Interviewer: The target is a PilZ domain-containing protein from Nitrospirota: MGFKRKHSRMDVGRSGQLQRGSLSASCTVLDVSESGMRIESRMFVKTGDSLQLTIDLGRGQALSCTIQPAHVRSPRFGAKITAITVENQERLTQILDERIQRQFSSR

The starting nanobody, numbered sequentially like the target, is: QLQLVESGGGLVQAGGSMRLSCAASGFPVYYGMGWHRQAPGKQRELVAKIGRYSTDYDDSVKGRFTISRDNTKNTVYLQMNSLKVEDTAVYYCAALVLRGIDIYEYWGQGTQVTVSS

Predicted structure:
Amino acid sequence: MGFKRKHSRMDVGRSGQLQRGSLSASCTVLDVSESGMRIESRMFVKTGDSLQLTIDLGRGQALSCTIQPAHVRSPRFGAKITAITVENQERLTQILDERIQRQFSSR
Amino acid sequence: QLQLVESGGGLVQAGGSMRLSCAASGFPVYYGMGWHRQAPGKQRELVAKIGRYSTDYDDSVKGRFTISRDNTKNTVYLQMNSLKVEDTAVYYCAALVLRGIDIYEYWGQGTQVTVSS
């Protein structure tokens, strides 16, 4: 069995909003996987924080989930999803499917 | 750990049918599947792909080939109908997997399909 690494590229970041208690800040979602994402924000975060993330999908649609930073290199951090509704999980899965299908080698 | 096991190739008369199978094991729940083929002296080409929500085909096989997926068995099928001599090739099962921020394309050893006139 063979394999080839393909680089996933985020040409356009998606706008989002982070919330922790009464604190709210804008963010950019740099990339997304089934269970996690990388985020850029001016909000100070620590590994283990619990944050509400809302991602703007355009056309008045949004994706919401709860995330936990796993590694932080300000102003960026990687985070895992710790809570997500079935509806929002389906939206996330559709986005990932479209990205993955584009990466098949034509040759 | 990760495996793609292809089966179903062989010899068939033009106008005939054949079904290829690819069993995937050790892959995460979410991954894409597809088939490439390579004829002698030609470049490898993507024949069909299947995601969670869509399928797509090369124009040369549309209407003749059908890709399908049984998620309970982690198996992908390629039903090939109305076979032509120009479909003769080694057919490779392929998978796309997200690992962290990178996407990896995996492929099997291939199975020979020979269409005789």
């Amino acid at each position: 069995m063979g394999f080839k690494r393909k680089h996933s590229r985020m040409d356009v970041g998606r706008s989002g909003q982070l919330q922790r208690g009464s604190l709210s800040a804008s963010c950019t979602v740099l990339d997304v996987s089934e269970s996690g994402m990388r985020i850029e924000s001016r909000m100070f975060v620590k590994t283990g924080d619990s944050l509400q993330l809302t991602i703007d999908l355009g056309r008045g649609q949004a994706l919401s989930c709860t995330i936990q930073p796993a590694h932080v290199r300000s102003p960026r951090f990687g985070a895992k999803i710790t809570a997500i509704t079935v509806e929002n999980q389906e939206r996330l899965t559709q986005i990932l499917d479209e990205r993955i299908q584009r990466q098949f080698s034509s040759r | 750990q990760l495996q793609l096991v292809e089966s179903g190739g062989g010899l068939v008369q033009a106008g005939g049918s054949m079904r290829l199978s690819c069993a995937a094991s050790g892959f995460p729940v979410y991954y894409g599947m597809g088939w490439h083929r390579q004829a002698p002296g030609k470049q490898r080409e993507l024949v069909a792909k299947i995601g969670r929500y869509s399928t797509d085909y090369d124009d040369s096989v549309k209407g003749r080939f059908t890709i399908s997926r049984d998620n309970t068995k982690n198996t992908v099928y390629l039903q090939m109908n109305s076979l032509k001599v120009e479909d003769t090739a080694v057919y490779y099962c392929a998978a796309l997997v997200l690992r962290g921020i990178d996407i990896y394309e995996y492929w099997g050893q291939g199975t020979q399909v020979t269409v005789s006139s």

Designer: Every structure and outcome here is a prediction, with no binding measurement behind it.

Interviewer: Would Tyr106→Leu make the binder better?

Designer: Probably not; predicted binding looks worse. Tyr106, in CDR3, rests against the target's Met1 and Phe3, and the mutant has no reliable pose. Leucine is still hydrophobic, so the broad aromatic face may be what suits this spot.

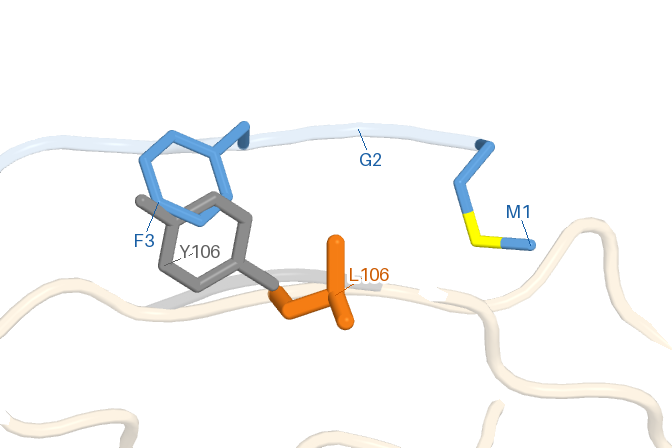
Tyr106→Leu beside target Met1, Gly2 and Phe3, with the old side chain gray, the new one orange and target residues blue. These views use one predicted model apiece and draw its polar contacts as dashes; some don't hold up in repeat predictions, and the text doesn't count them.

Interviewer: Rate Gly51→His as positive, negative or null for affinity.

Designer: Negative, the prediction says. This CDR2 glycine only grazes the target's helix at Asp97 and Gln101. The mutant cannot be placed with confidence, so crowding by the histidine ring is only a guess.

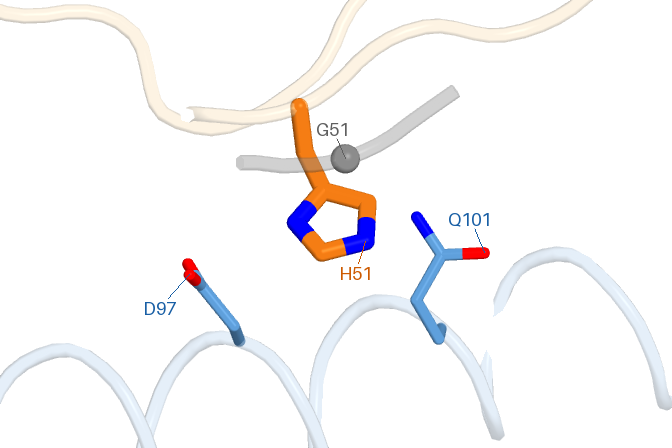
Gly51→His near target Asp97 and Gln101.

Interviewer: Does Ala95→Ile compromise binding relative to the current lead?

Designer: Yes, it is predicted to. Ala95, at the base of CDR3, lightly touches target Phe104. A larger, branched side chain may not fit there, though the mutant's pose is too uncertain to confirm that.

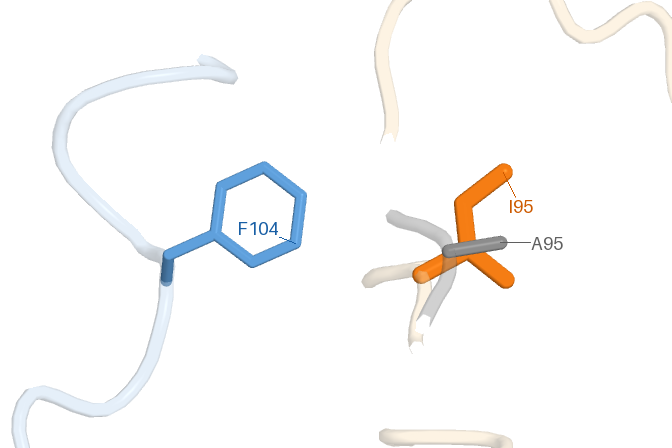
Ala95→Ile overlaid on the lead's pose, with target Phe104.

Interviewer: What happens to binding in the Gly34→Lys mutant?

Designer: It likely goes down, as modelled. Gly34 in CDR1 also brushes target Phe104, and no dependable complex emerges with lysine. A long, charged side chain may be hard to accommodate beside that hydrophobic ring.

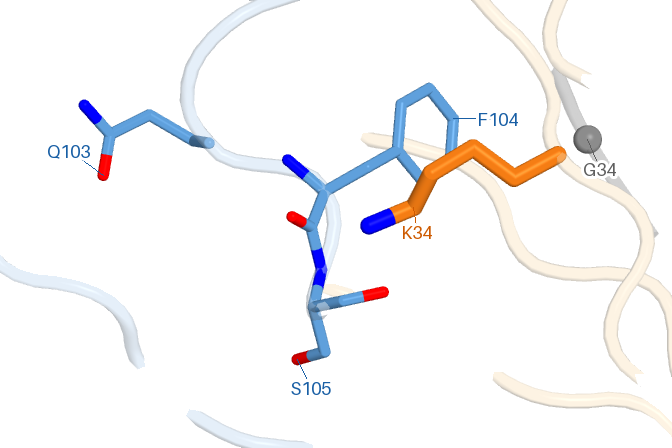
Gly34→Lys overlaid on the lead's pose, with target Gln103, Phe104 and Ser105.

Interviewer: After Gly51→Asn, does the nanobody bind more or less avidly?

Designer: Less avidly, by prediction. Asparagine could in principle hydrogen-bond to target Asp97 or Gln101, but the pose is again uncertain. Together with histidine, it suggests limited room at this position.

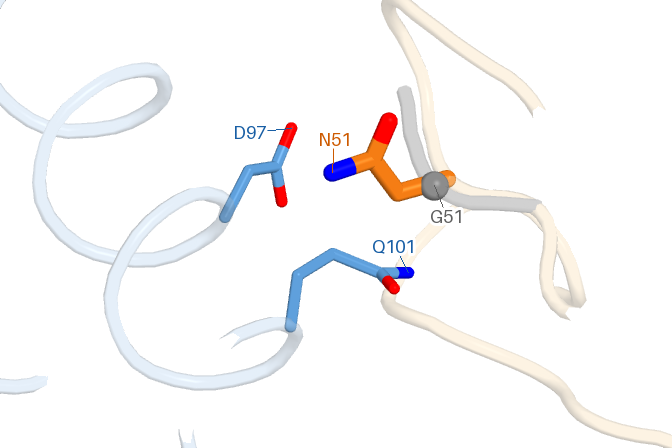
Gly51→Asn near target Asp97 and Gln101.

Interviewer: Would Val29→Lys make the binder better?

Designer: Probably, yes; predicted binding improves, and this becomes the current lead. Val29 in CDR1 has no steady target contact, whereas lysine just reaches target Glu34, suggesting a helpful attraction between opposite charges. Elsewhere, binder Leu98 shifts from target Ser33 to Ile100, while binder Leu4 and Ile103 lose their packing against target Met1 and Lys6, respectively.

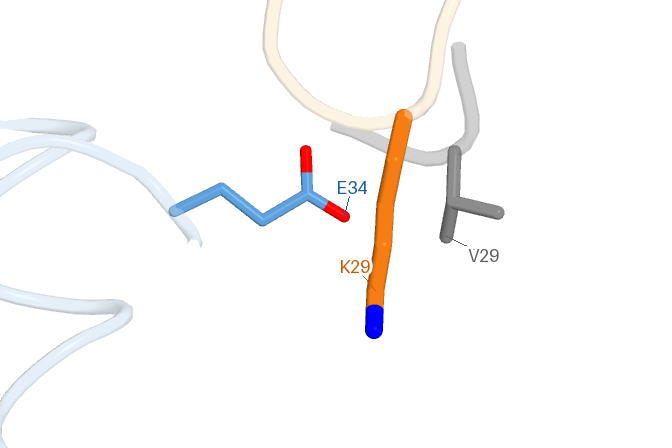
Val29→Lys near target Glu34.

Interviewer: Is Leu96→Ala positive, negative or null for affinity?

Designer: Strongly negative in the prediction. Leu96 in CDR3 lies against target Gln103 and Phe104, and the mutant has no trustworthy pose. This lead seems to depend on hydrophobic packing that a lone methyl group cannot supply.

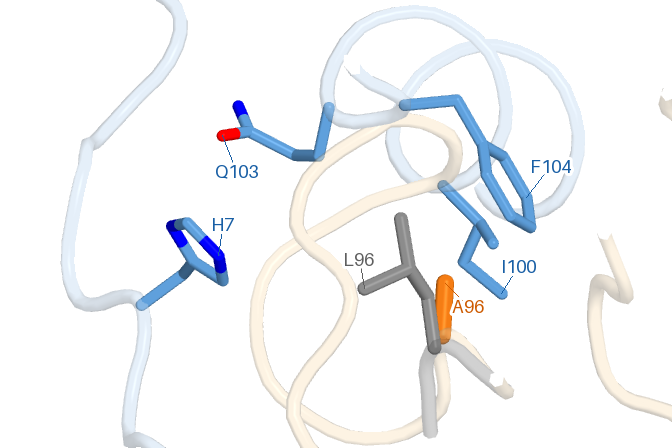
Leu96→Ala overlaid on the lead's pose, with target Ile100, Gln103 and Phe104.

Interviewer: Does Gly100→Thr compromise binding?

Designer: Yes, computed binding falls below the current lead's. Both residues only skim target Ser33, so the contacts don't explain it. Perhaps this part of CDR3 takes a shape that is awkward for a beta-branched residue.

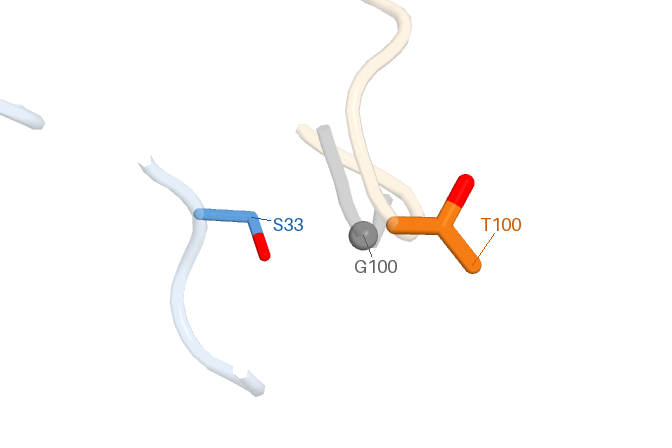
Gly100→Thr near target Ser33.

Interviewer: What happens to binding with Glu105→Tyr?

Designer: It is expected to go down. In the current lead, this CDR3 glutamate lightly contacts target Lys4 and Arg5. Tyrosine packs against target Arg5 and Phe104. Binder Leu98 and Gly100 pick up target Arg99 as binder Ile103 lets go of it, and binder Tyr30 loses target Leu96. Removing a negative charge beside a basic stretch may cost more than the new packing returns.

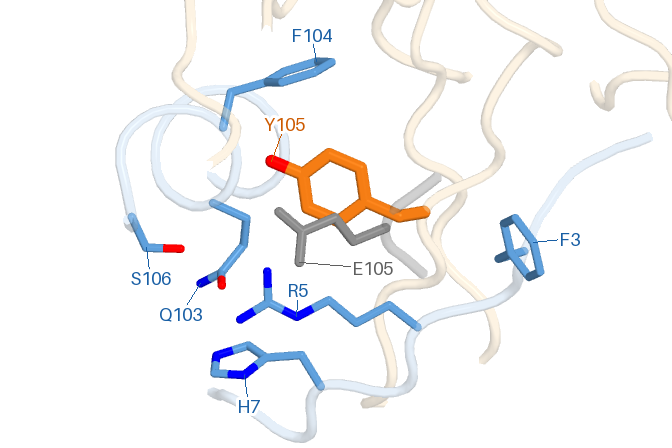
Glu105→Tyr with target Phe3, Arg5, His7 and Phe104.

Interviewer: After Leu96→Asp, is binding more or less avid?

Designer: Far less avid, as predicted. Leucine's packing against target Gln103 and Phe104 gives way to an uncertain pose. Aspartate both removes hydrophobic surface and introduces a charge that is probably costly to bury.

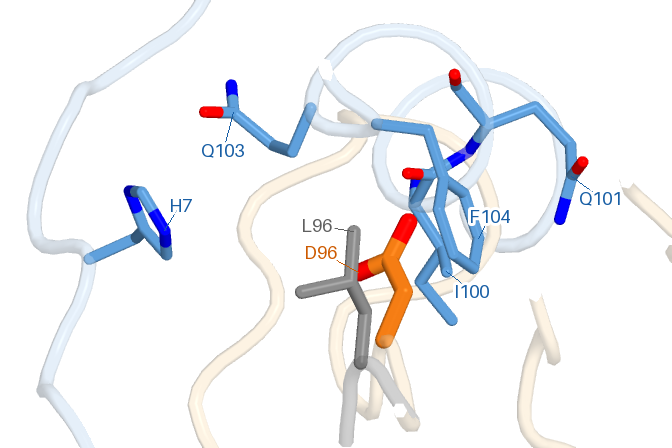
Leu96→Asp overlaid on the lead's pose, with target Ile100, Gln103 and Phe104.

Interviewer: Would Ile101→Tyr make the binder better?

Designer: Probably, yes, by a large predicted margin. It joins Lys29 in the current lead. The CDR3 isoleucine touches target Asp31 and hydrogen-bonds through its backbone to target Arg99. Tyrosine spreads across target Arg9, Asp31, Val32, Ser33, Gly36 and Met37. It also hydrogen-bonds to the backbone of target Met37 and pairs backbone to backbone with target Met10, although binder Leu98 loses target Ile100. The flat ring appears to fill a site that isoleucine only borders.

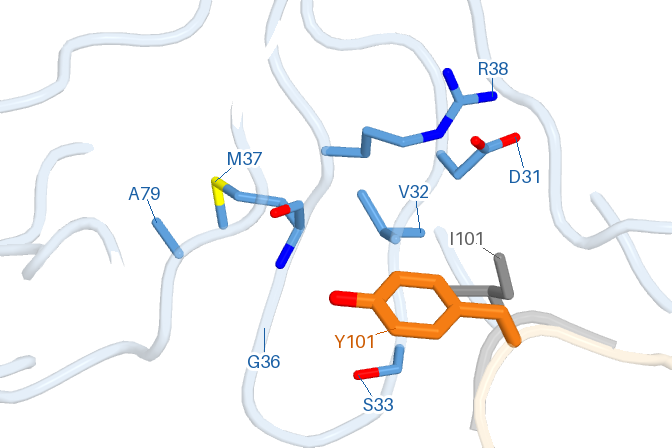
Ile101→Tyr with target Asp31, Val32, Ser33, Gly36 and Met37.

Interviewer: Rate Gly100→Gln as positive, negative or null.

Designer: Null, most likely; predicted binding holds and the lead stays. Glycine grazes target Val32 and Ser33, and glutamine is just as loosely engaged with target Ser33, Ser35 and Arg99. Binder Tyr101 trades its backbone bond to target Met10 for one to Arg99, among other shifts that seem to cancel.

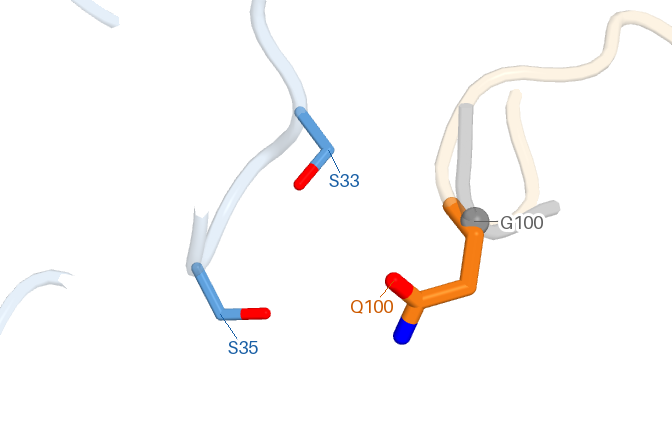
Gly100→Gln near target Ser33 and Ser35.

Interviewer: Does Gly51→Ser compromise binding?

Designer: No, it roughly matches the current lead in the prediction, and is not carried forward. Serine turns glycine's faint contacts into hydrogen bonds with target Asp97 and Gln101. Other contacts rearrange: binder Tyr30 switches its hydrogen bond from target Thr93 to Glu34, and binder Arg52 loses packing against target Asp97. Serine may be small enough to fit where histidine and asparagine struggle, though those mutants come from the starting design.

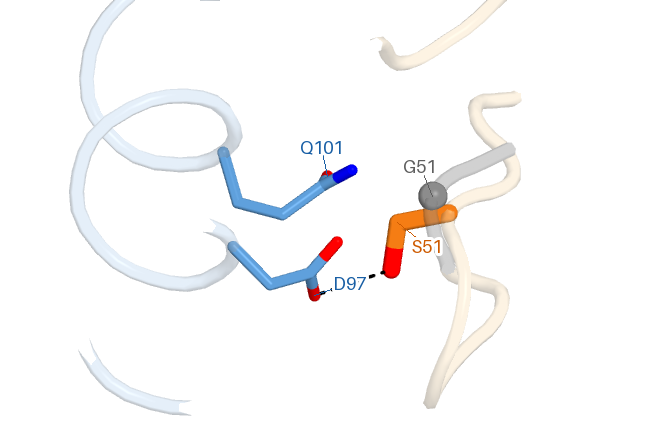
Gly51→Ser near target Asp97 and Gln101.

Interviewer: What happens to binding in the Tyr101→Phe mutant?

Designer: It likely stays put, as computed, and the lead keeps tyrosine. Phenylalanine loses the hydrogen bonds to target Met10 and Met37 and the contact with Arg9, but still covers target Asp31, Val32, Ser33, Gly36 and Met37. That points to ring packing, more than the hydroxyl, as the source of tyrosine's benefit.

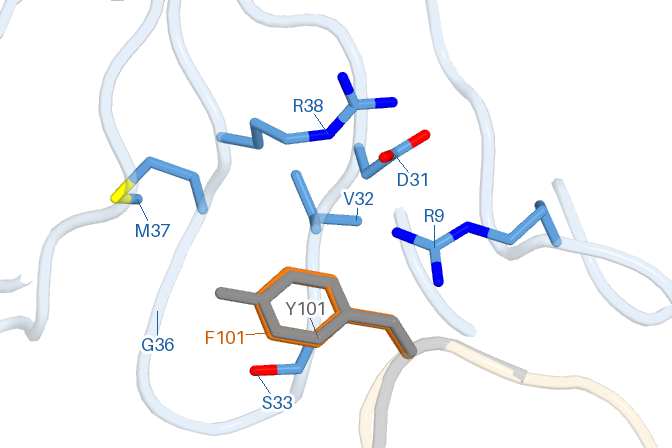
Tyr101→Phe with target Arg9, Asp31, Val32, Ser33, Gly36 and Met37.

Interviewer: After Leu96→Ala on the current lead, is binding more or less avid?

Designer: Apparently neither; modelled binding looks unchanged, and leucine stays. Alanine keeps contact with target Phe104 but loses target Ile100 and Gln103. The same substitution is very damaging in the earlier lead, which differs only at binder position 101. Tyr101 plausibly anchors CDR3 well enough to make this packing less critical.

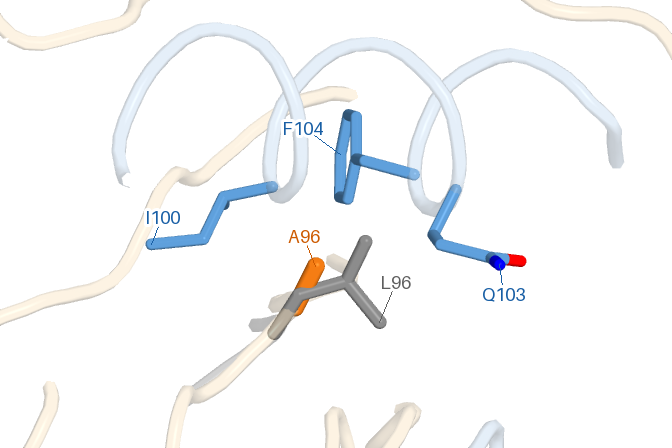
Leu96→Ala with target Ile100, Gln103 and Phe104.

Interviewer: Would Gly32→Tyr make the binder better?

Designer: Probably not; predicted binding looks far worse. This CDR1 glycine sits at the edge of contact with target Ile100, Gln101 and Phe104. Tyrosine presses against them and hydrogen-bonds to Gln101. Alongside some gains elsewhere, binder Lys49 loses its bond to the backbone of target Gln101, and binder Arg52 its packing against target Asp97. The ring may disturb how CDR2 sits on the helix.

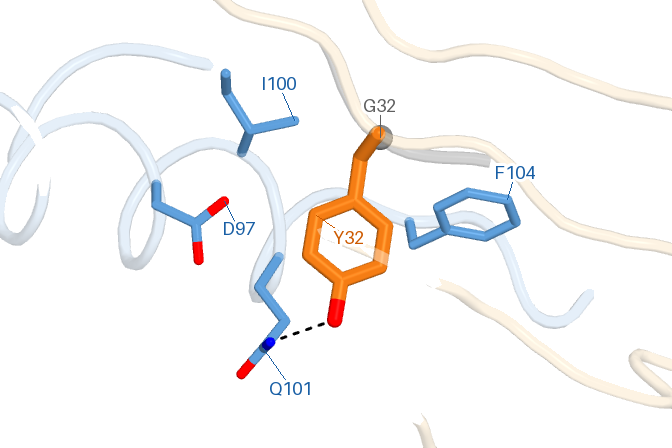
Gly32→Tyr with target Asp97, Ile100, Gln101 and Phe104.

Interviewer: Rate Gly34→Asn as positive, negative or null.

Designer: Null, by prediction, so the lead is unchanged. Glycine's light touch on target Phe104 disappears, and asparagine finds no steady partner on the target. Being shorter than lysine and neutral may make it tolerable, though this lead could also be more forgiving.

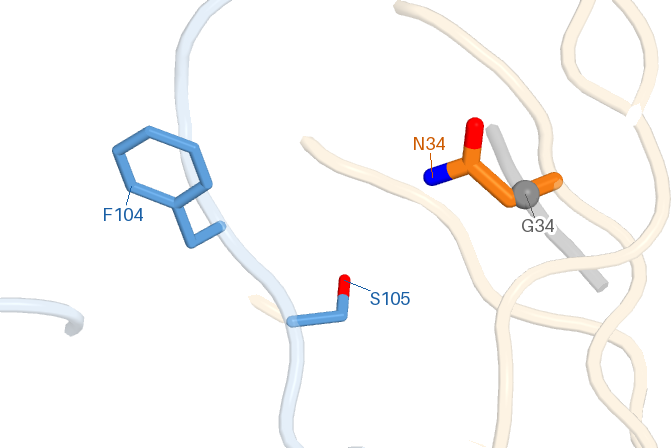
Gly34→Asn near target Phe104 and Ser105.

Interviewer: Does Gly32→His compromise binding relative to the current lead?

Designer: Yes, it is expected to. Histidine adds hydrogen bonds to target Asp97 and Gln101 and packs against both and Ile100, yet binder Arg52 again loses its packing against target Asp97. As with tyrosine, the new contacts seem not to repay the added bulk.

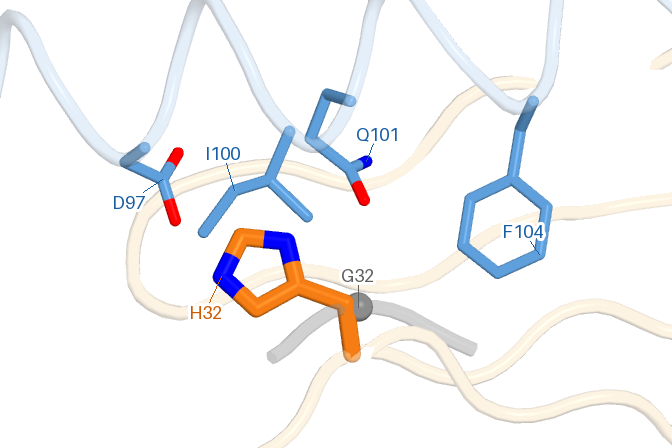
Gly32→His with target Asp97, Ile100, Gln101 and Phe104.

Interviewer: Which design is best overall?

Designer: Val29→Lys + Ile101→Tyr, predicted to bind far better than the start and with a confidently modelled interface: QLQLVESGGGLVQAGGSMRLSCAASGFPKYYGMGWHRQAPGKQRELVAKIGRYSTDYDDSVKGRFTISRDNTKNTVYLQMNSLKVEDTAVYYCAALVLRGYDIYEYWGQGTQVTVSS

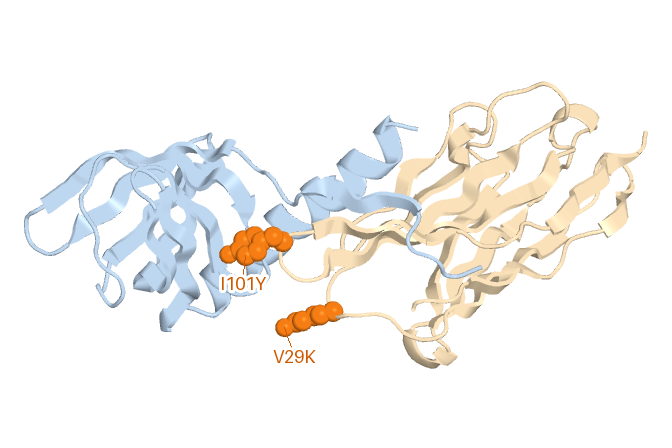
The whole final complex, target pale blue and binder pale orange, with Val29→Lys + Ile101→Tyr as orange spheres.

Interviewer: What does this target want from a binder?

Designer: Above all, the predictions favor an aromatic ring, tyrosine or phenylalanine, at binder position 101, against the target's Asp31 to Met37 segment. They also favor lysine at binder position 29, which forms a salt bridge with target Glu34 in the final model.

Along the target's helix, binder Tyr30, Arg52 and Tyr53 gather around target Thr93, while binder His36, Leu46, Lys49 and Leu96 surround target Phe104. Binder Ile103 and Glu105 pair their backbones with target Ser8 and Lys6. On the binder, the predictions favor keeping position 105 acidic, 106 aromatic and 96 hydrophobic, with leucine safer than alanine.

They disfavor bulk at binder positions 32, 51 and 95, lysine at 34, aspartate at 96 and threonine at 100. Where small residues face the helix, leaving them small looks safest, even when a larger side chain would add contacts.